Client: A phenylalanine sits on a strand of my target, an ABM domain-containing protein from a Gammaproteobacteria bacterium, at a site shared with helices rich in aromatic and acidic residues. What suits that surface?

The target is: MPEEDNLVAHFCTYKRWQLRDRDNLEALRKLVAEEIVPRYAILPGCQKLSLELIDESDAVLTIQVWDDRTTWETVLQSEAYARWFREYQPILELWDELAIFVDEWTADALGIDPPGQSD

The starting nanobody is: EVQLLESGGGLVQAGDSLRLSCAASGRASSLMLFGWFRQAPGKEREFVAAIRWSGNRTYYADSVKGRFTISRDNAKNTVYLQMNSLKPEDTAIYYCAAEIGFDSLVVSNPEFYAYWGQGTQVTVSS

Computed backbone of the complex, before any changes:
Amino acid sequence: MPEEDNLVAHFCTYKRWQLRDRDNLEALRKLVAEEIVPRYAILPGCQKLSLELIDESDAVLTIQVWDDRTTWETVLQSEAYARWFREYQPILELWDELAIFVDEWTADALGIDPPGQSD
Amino acid sequence: EVQLLESGGGLVQAGDSLRLSCAASGRASSLMLFGWFRQAPGKEREFVAAIRWSGNRTYYADSVKGRFTISRDNAKNTVYLQMNSLKPEDTAIYYCAAEIGFDSLVVSNPEFYAYWGQGTQVTVSS
Repeated sequence: MPEEDNLVAHFCTYKRWQLRDRDNLEALRKLVAEEIVPRYAILPGCQKLSLELIDESDAVLTIQVWDDRTTWETVLQSEAYARWFREYQPILELWDELAIFVDEWTADALGIDPPGQSD
Repeated sequence: EVQLLESGGGLVQAGDSLRLSCAASGRASSLMLFGWFRQAPGKEREFVAAIRWSGNRTYYADSVKGRFTISRDNAKNTVYLQMNSLKPEDTAIYYCAAEIGFDSLVVSNPEFYAYWGQGTQVTVSS
């Protein structure tokens, strides 16, 4: 069997955002922790959502970790997700007050853990 | 608050071209996704084309691919639909739609668009 297929651990989506104001970082962090993470946590196959500040800039990165690409695609195309998204809309409006979208990409995360490491 | 206003519709003959415009006002600089939908008499609204704010991703319904081109001018907060080689079956009211969300969802689902224009009529005679 091809070794490359065994190297994929999970699927990631990445979005880069520009803060509208440098002082918005704490509000954005709270919005992610209190409203966004809990809402994404109920989506099947969504393992994690995180927020990273890029090099002390006015830019942040949001990262979603999903079980795999197929799960992510299936969930986002589902009727259940459409209903979820309509309830999520007010959160997007709050987000928009704080940050502006720059770009996005996706990637398969490769397994790189050393042998014998667990947890 | 975002408002969308379409323009550029009209009556043309098969084979002609038209360009539709969708001007966004209000907090329009925050819009991440623009779409065009159309509705012919007696039919359900159907997806035509979409463009993401980054400008790198465009999407087209199979029925218009190769004939229609979506583009945008961020400075004017305006999205365009260039319609070439028009056919009578392109006759419809064309609606501009927009959303502040940015996910990688199926952009052809109108439920993901929060803001809609009132529409502009395109009529293509044979």

Consultant: That is target Phe101, against which binder Met32 and Trp53 rest. Numbering runs sequentially along each chain, without an antibody scheme. Every structure and outcome here is a prediction, with no measured affinity behind it. Replacements are always in the binder, and the template is the best design so far.

Client: What about p.Ile100Glu + p.Ser104Leu in CDR3? Ile100 lies against target Leu92 and Glu93, while Ser104 grazes Leu76.

Consultant: That design is predicted to bind worse, and no reliable pose emerges. Glutamate may be repelled by target Glu93 and Asp96, though the leucine could also contribute.

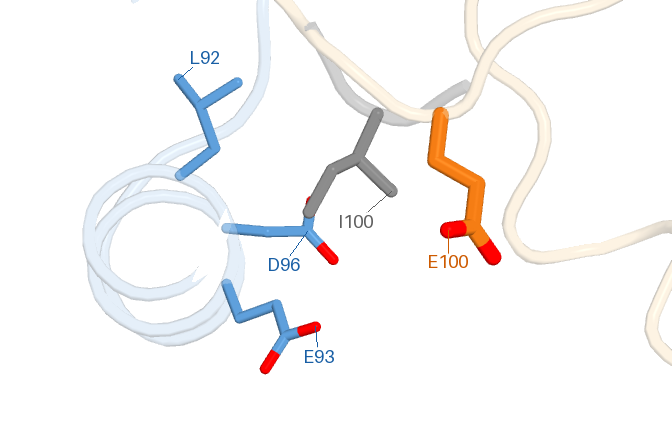
Close-up of p.Ile100Glu near Leu92, Glu93 and Asp96, with the old side chain gray, the new one orange and target residues blue. The close-ups each come from a single predicted structure, whose polar contacts are dashed; some don't hold up in repeat predictions, and the text doesn't count them.

Client: And p.Arg52Glu + p.Asp103Ser? Arg52, in CDR2, forms a salt bridge with target Glu104; Asp103, in CDR3, brushes Lys15 and Tyr81.

Consultant: Worse binding is predicted, with no dependable placement. Reversing the charge facing target Glu104 could turn attraction into repulsion, but the aspartate is lost too.

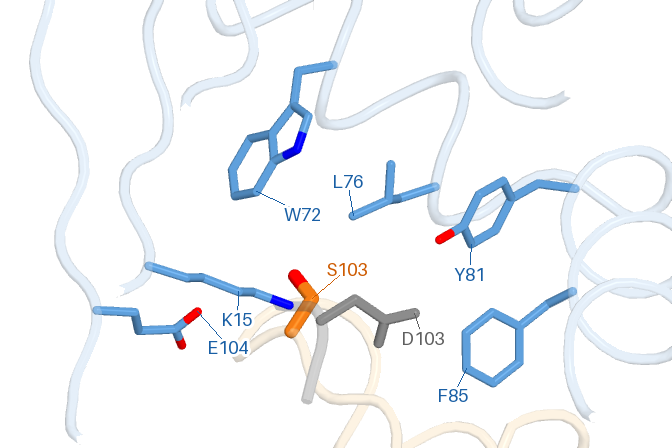
Close-up of p.Asp103Ser with target Lys15, Tyr81 and Glu104.

Client: Suppose it is p.Asp103Ser + p.Leu105Tyr, where Leu105 only skims target Leu76?

Consultant: This too is predicted to bind worse, its pose uncertain. The shared serine suggests that an acid near target Lys15 matters, although neither design isolates it.

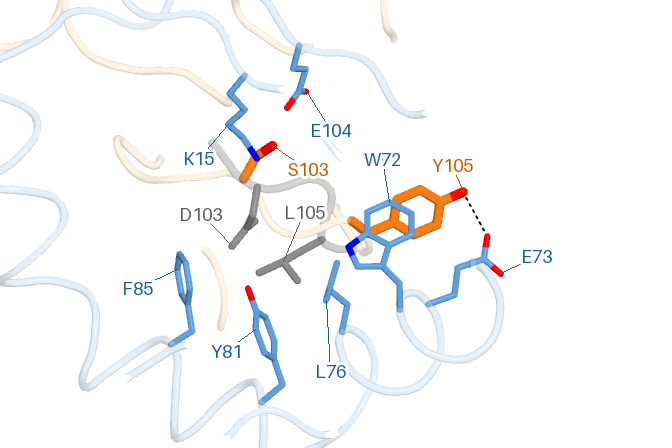
Close-up of p.Asp103Ser + p.Leu105Tyr with target Lys15, Trp72 and Leu76.

Client: How does p.Ser30Asn + p.Ile100Arg fare? Ser30, in CDR1, hydrogen-bonds to target Arg20 and Asp96, and Ile100 meets Leu92 and Glu93.

Consultant: It is predicted to bind better and becomes the template. Asn30 keeps the bond to target Asp96, packs on target Ile100 and hydrogen-bonds to the backbone of Ala99 and Phe101. Binder Arg100 forms a salt bridge with Asp96, while binder Ser29 now bonds to Arg20. An amide suits exposed backbone and a cation suits an acidic helix, so either may help.

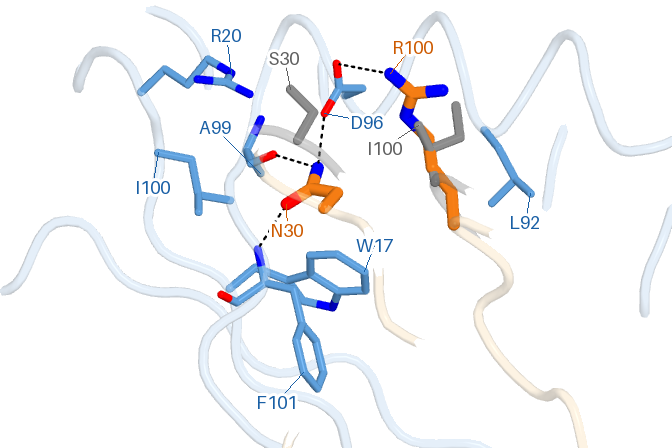
Close-up of p.Ser30Asn + p.Ile100Arg with target Asp96, Ala99, Ile100 and Phe101.

Client: What if those positions change again, with p.Asn30Lys + p.Arg100Asn? Both currently hold target Asp96.

Consultant: The prediction is far worse binding, without a credible pose. Lysine cannot both donate and accept hydrogen bonds as an amide does, and asparagine cannot form the salt bridge; either loss might explain it.

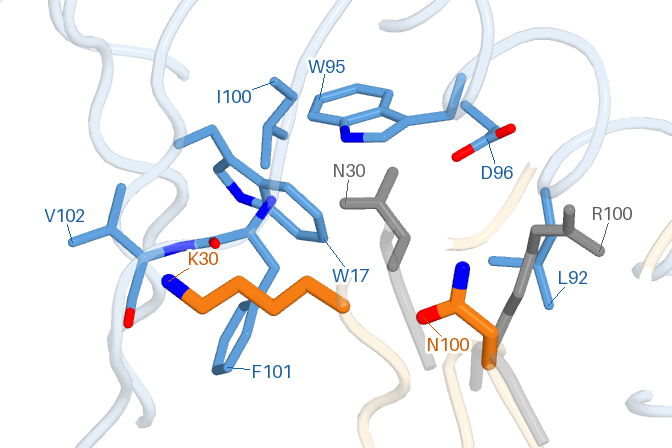
Close-up of p.Asn30Lys + p.Arg100Asn, overlaid on the template's pose, with target Asp96, Ile100 and Phe101.

Client: Consider p.Glu99Arg + p.Leu105Tyr in CDR3. Glu99 touches target Phe85 and hydrogen-bonds to Gln89; Leu105 now rests on Glu73 and Leu76.

Consultant: Predicted binding is about the same, so the template stays. Arg99 keeps Phe85 but drops the hydrogen bond, and Tyr105 lies against target Trp72 and Leu76. Both positions seem to accept another side chain with enough carbon for packing.

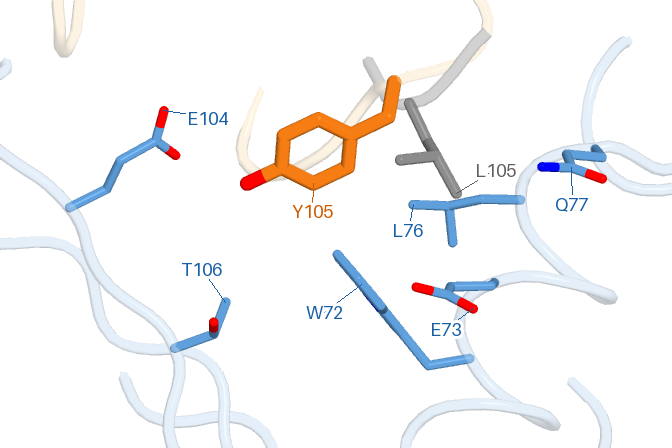
Close-up of p.Leu105Tyr with target Trp72, Glu73 and Leu76.

Client: And p.Val106Tyr + p.Phe112Met, further along CDR3? Val106 contacts target Gln77, and Phe112 covers Tyr81, Ala82 and Phe85.

Consultant: The design is predicted to bind about as well as the template, and is not kept. Each new residue retains the old partners, suggesting that nonpolar bulk at 112 serves without a ring.

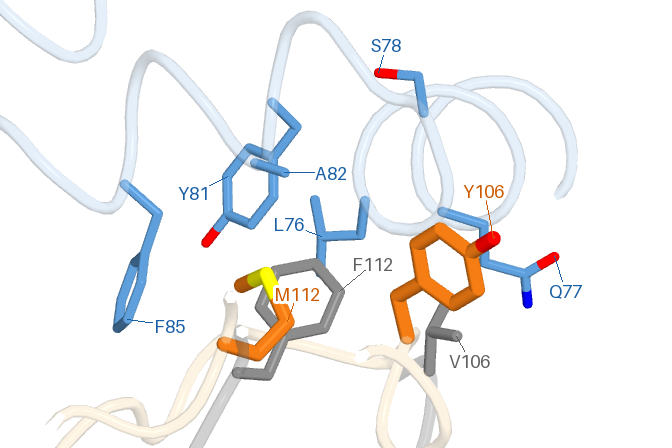
Close-up of p.Val106Tyr + p.Phe112Met with target Gln77, Tyr81, Ala82 and Phe85.

Client: What of p.Arg27Ser + p.Arg100Met? Both arginines, in CDR1 and CDR3, form salt bridges with target Asp96.

Consultant: Predicted binding hardly moves, and the template stands. Ser27 scarcely reaches Asp96, while Met100 packs on it and on target Leu92. Binder Asp103 and Tyr115 gain hydrogen bonds to target Tyr40 and Glu93, respectively. These gains may compensate, so the salt bridges look dispensable here.

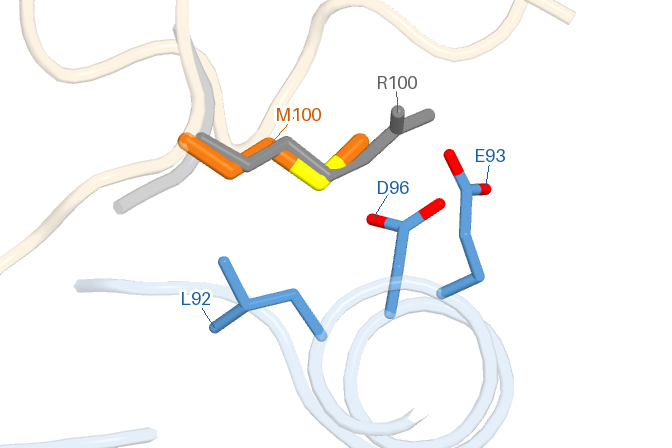
Close-up of p.Arg100Met with target Leu92, Glu93 and Asp96.

Client: How about p.Asn30Gln + p.Gly101Arg? Asn30 bonds to the target backbone, and Gly101, in CDR3, barely meets Phe85 and Leu92.

Consultant: This pair is predicted to bind far worse, with no trustworthy pose. The longer amide may overshoot the backbone, or arginine may crowd a nonpolar spot.

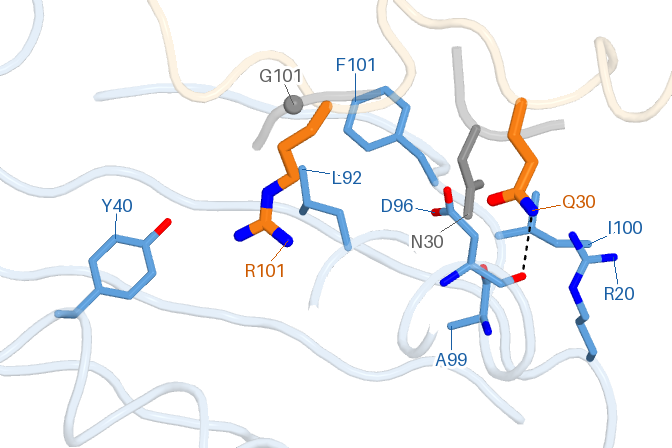
Close-up of p.Asn30Gln + p.Gly101Arg with target Leu92, Asp96, Ala99 and Phe101.

Client: Take p.Arg52Tyr + p.Asp103Phe. Arg52 pairs with target Glu104. Asp103, though near that same acid, now forms a salt bridge with Lys15, hydrogen-bonds to Gln64 and touches Leu76.

Consultant: Binding is predicted to be far worse, and the placement is unresolved. Neither aromatic residue can preserve a salt bridge, which is a plausible cause.

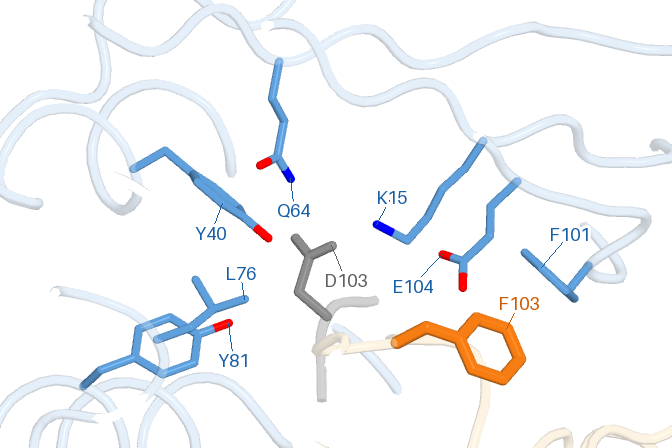
Close-up of p.Asp103Phe with target Lys15, Gln64, Leu76 and Glu104.

Client: And p.Phe102Leu + p.Asp103Phe? Phe102, next to that aspartate, leans on target Lys15, Trp17 and Leu92.

Consultant: Here too the design is predicted to bind far worse and lacks a convincing pose. Every design without Asp103 has lost ground, which points toward that replacement and leaves the leucine's effect open.

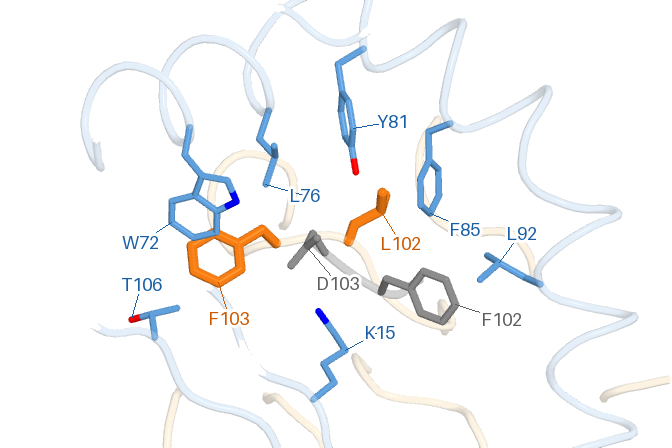
Close-up of p.Phe102Leu + p.Asp103Phe, overlaid on the template's pose, with target Lys15, Leu76, Tyr81 and Leu92.

Client: What happens with p.Asn30Tyr + p.Phe112Arg? Asn30 holds target Asp96 and the nearby backbone; Phe112 sits on Tyr81, Ala82 and Phe85.

Consultant: Far worse binding is expected, with no clear pose. Tyrosine may be too large for the asparagine's place, and arginine brings charge to a patch that accepted nonpolar methionine.

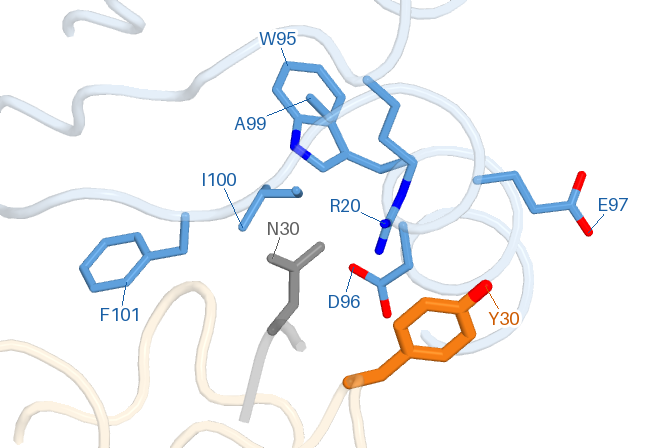
Close-up of p.Asn30Tyr with target Asp96, Ala99, Ile100 and Phe101.

Client: Then p.Phe102Val + p.Glu111Asp in CDR3? Phe102 touches target Lys15, Trp17 and Leu92, and Glu111 forms a salt bridge with Arg86.

Consultant: It is predicted to bind much like the template, which remains. Val102 keeps only Lys15, Asp111 has no stable partner, and binder Ser54 gains contact with target Phe101. Apparently neither the ring nor this salt bridge is essential.

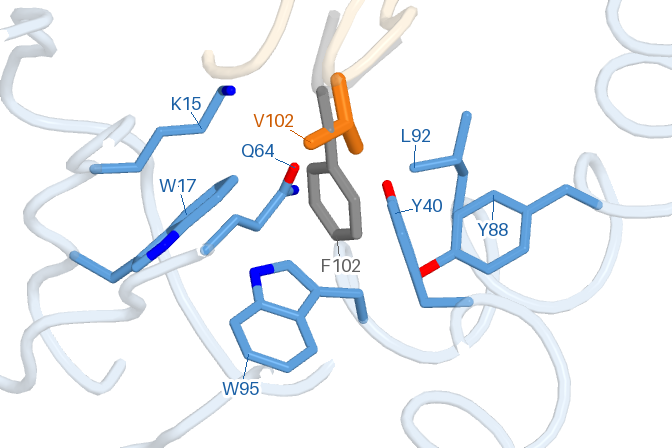
Close-up of p.Phe102Val with target Lys15, Trp17 and Leu92.

Client: What about p.Ser29Asp + p.Met32Asn in CDR1? Ser29 hydrogen-bonds to target Arg20, while Met32 packs against Lys15, Trp17 and Phe101.

Consultant: This design is predicted to bind better, and both replacements enter the template. Asp29 makes a salt bridge with Arg20, whereas Asn32 only brushes target Phe101 and Glu104. Binder Phe102 takes up packing on target Phe101 as Trp53 lets go, and Arg100 replaces Glu99 in bonding to target Gln89. The charge pair is a plausible reason, but so is the rearrangement.

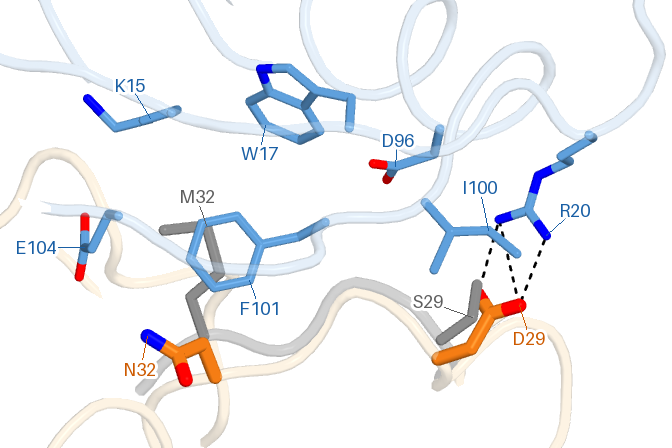
Close-up of p.Ser29Asp + p.Met32Asn with target Trp17, Arg20, Phe101 and Glu104.

Client: And p.Asn30Gly + p.Asn109Phe? Asn30 still bonds to target Asp96 and the backbone, and Asn109, in CDR3, grazes Ala82.

Consultant: Those are predicted to bind far worse. Phe109 does pack on Ala82, but Gly30 makes only glancing contact with target Ile100 and Phe101, and binder Arg100 loses Gln89 and Leu92. The missing amide bonds probably outweigh the added packing.

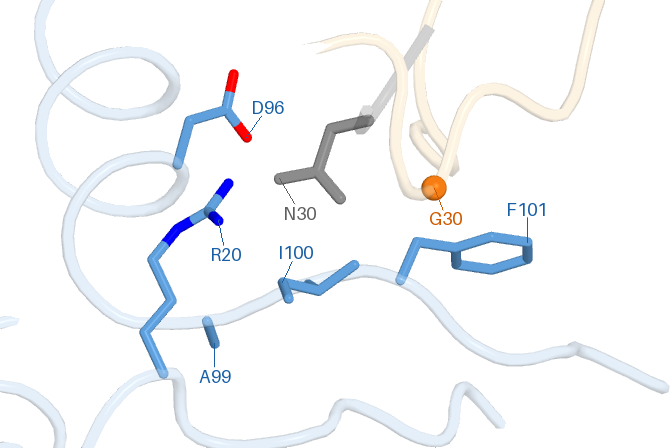
Close-up of p.Asn30Gly with target Asp96, Ala99, Ile100 and Phe101.

Client: Suppose p.Glu99Ser + p.Phe102Asn? Glu99 rests on target Phe85, and Phe102 on target Lys15, Trp17 and Phe101.

Consultant: The result is predicted to bind worse. Ser99 hardly touches Phe85, Asn102 just skims target Lys15 and Glu104, and binder Asp103 loses a backbone hydrogen bond with Tyr81. Small polar residues likely cover these aromatic surfaces poorly.

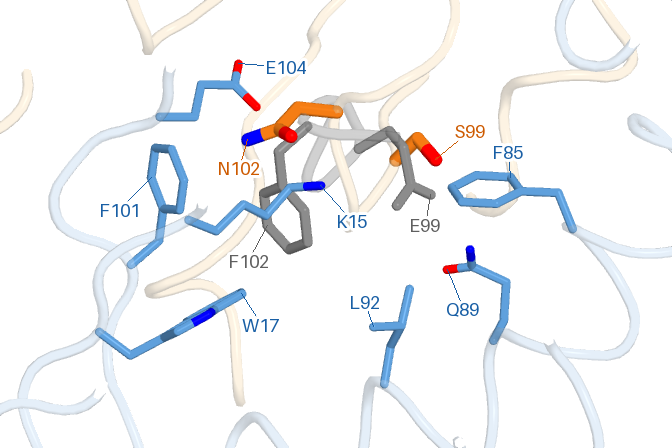
Close-up of p.Glu99Ser + p.Phe102Asn with target Lys15, Trp17, Phe85 and Phe101.

Client: How does p.Arg100Leu + p.Leu105Asn compare? Arg100 engages target Gln89, Leu92 and Asp96; Leu105 spans Trp72, Glu73, Leu76 and Gln77.

Consultant: It is predicted to bind far worse. Leu100 still packs on Leu92 and Asp96 but makes no polar bonds, and Asn105 barely reaches Glu73 and Leu76. Since methionine was tolerated at 100 in an earlier template, lost packing at 105 is the likelier cause, though unproven.

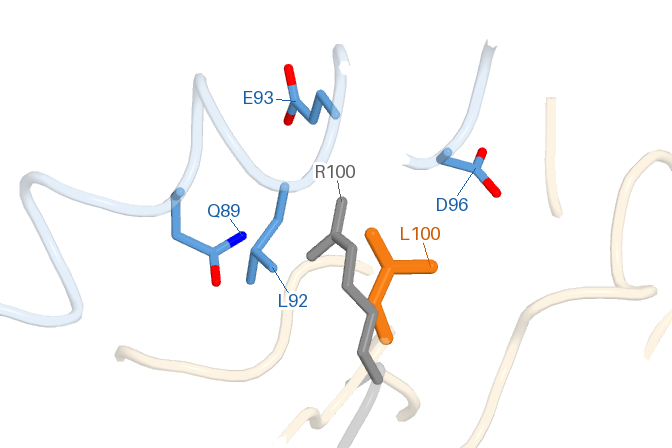
Close-up of p.Arg100Leu with target Gln89, Leu92, Glu93 and Asp96.

Client: What about p.Gly101Ala + p.Phe102Leu? Gly101 has no lasting contact, and Phe102 lies against target Lys15, Trp17 and Phe101.

Consultant: This design is predicted to bind far better and becomes the template. Binder Ala101 packs on target Phe101, while Leu102 occupies a different spot, among target Trp84, Phe85, Tyr88 and Leu92. Binder Asn32 gains a hydrogen bond to target Glu104, and Arg100 a salt bridge with Glu93. The pair seems to fill the nonpolar surface more fully, though neither earns the credit alone. Leucine's earlier setback came alongside the loss of Asp103.

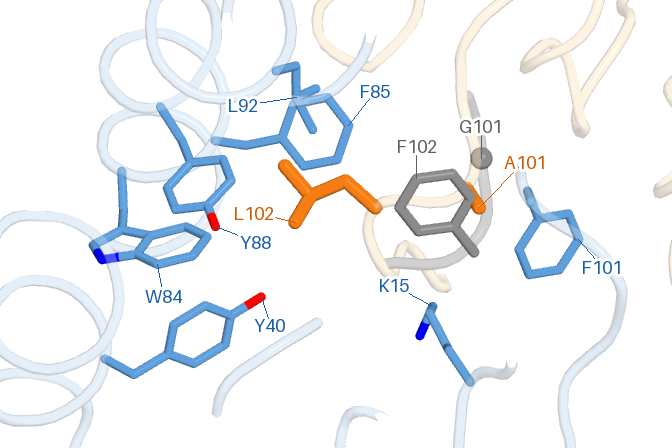
Close-up of p.Gly101Ala + p.Phe102Leu with target Trp84, Phe85, Tyr88, Leu92 and Phe101.

Client: Which design is best overall?

Consultant: That one, carrying p.Ser29Asp + p.Ser30Asn + p.Met32Asn + p.Ile100Arg + p.Gly101Ala + p.Phe102Leu. It is predicted to bind far better than the start, with a confidently modelled interface.

Its sequence is: EVQLLESGGGLVQAGDSLRLSCAASGRADNLNLFGWFRQAPGKEREFVAAIRWSGNRTYYADSVKGRFTISRDNAKNTVYLQMNSLKPEDTAIYYCAAERALDSLVVSNPEFYAYWGQGTQVTVSS

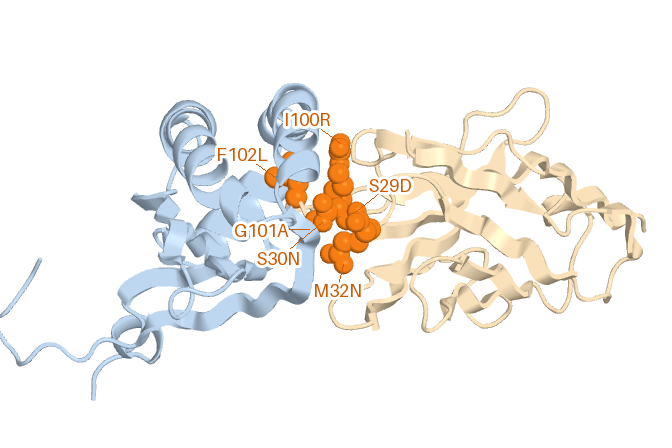
The whole final complex, with the target pale blue, the binder pale orange and side chains that differ from the start as orange spheres.

Client: So what does this target want from a binder?

Consultant: The predictions favor polar anchors around a nonpolar center, although every inference rests on paired replacements. In CDR1, they favor asparagine at 30 for the backbone of target Ala99 and Phe101, an acid at 29 facing Arg20, and asparagine at 32 reaching Glu104.

In CDR3, they favor alanine at 101 against target Phe101, leucine at 102 among the helical aromatics, and aspartate at 103 for target Lys15. Arginine at 100 suits target Glu93 and Asp96, with methionine tolerated. Positions 105 and 112 want nonpolar bulk, against target Leu76 and the Tyr81 and Phe85 patch respectively.

They disfavor replacing binder Asn30 or Asp103, putting an acid at 100 or arginine at 101 or 112, and shrinking 99, 102 or 105 to small polar residues.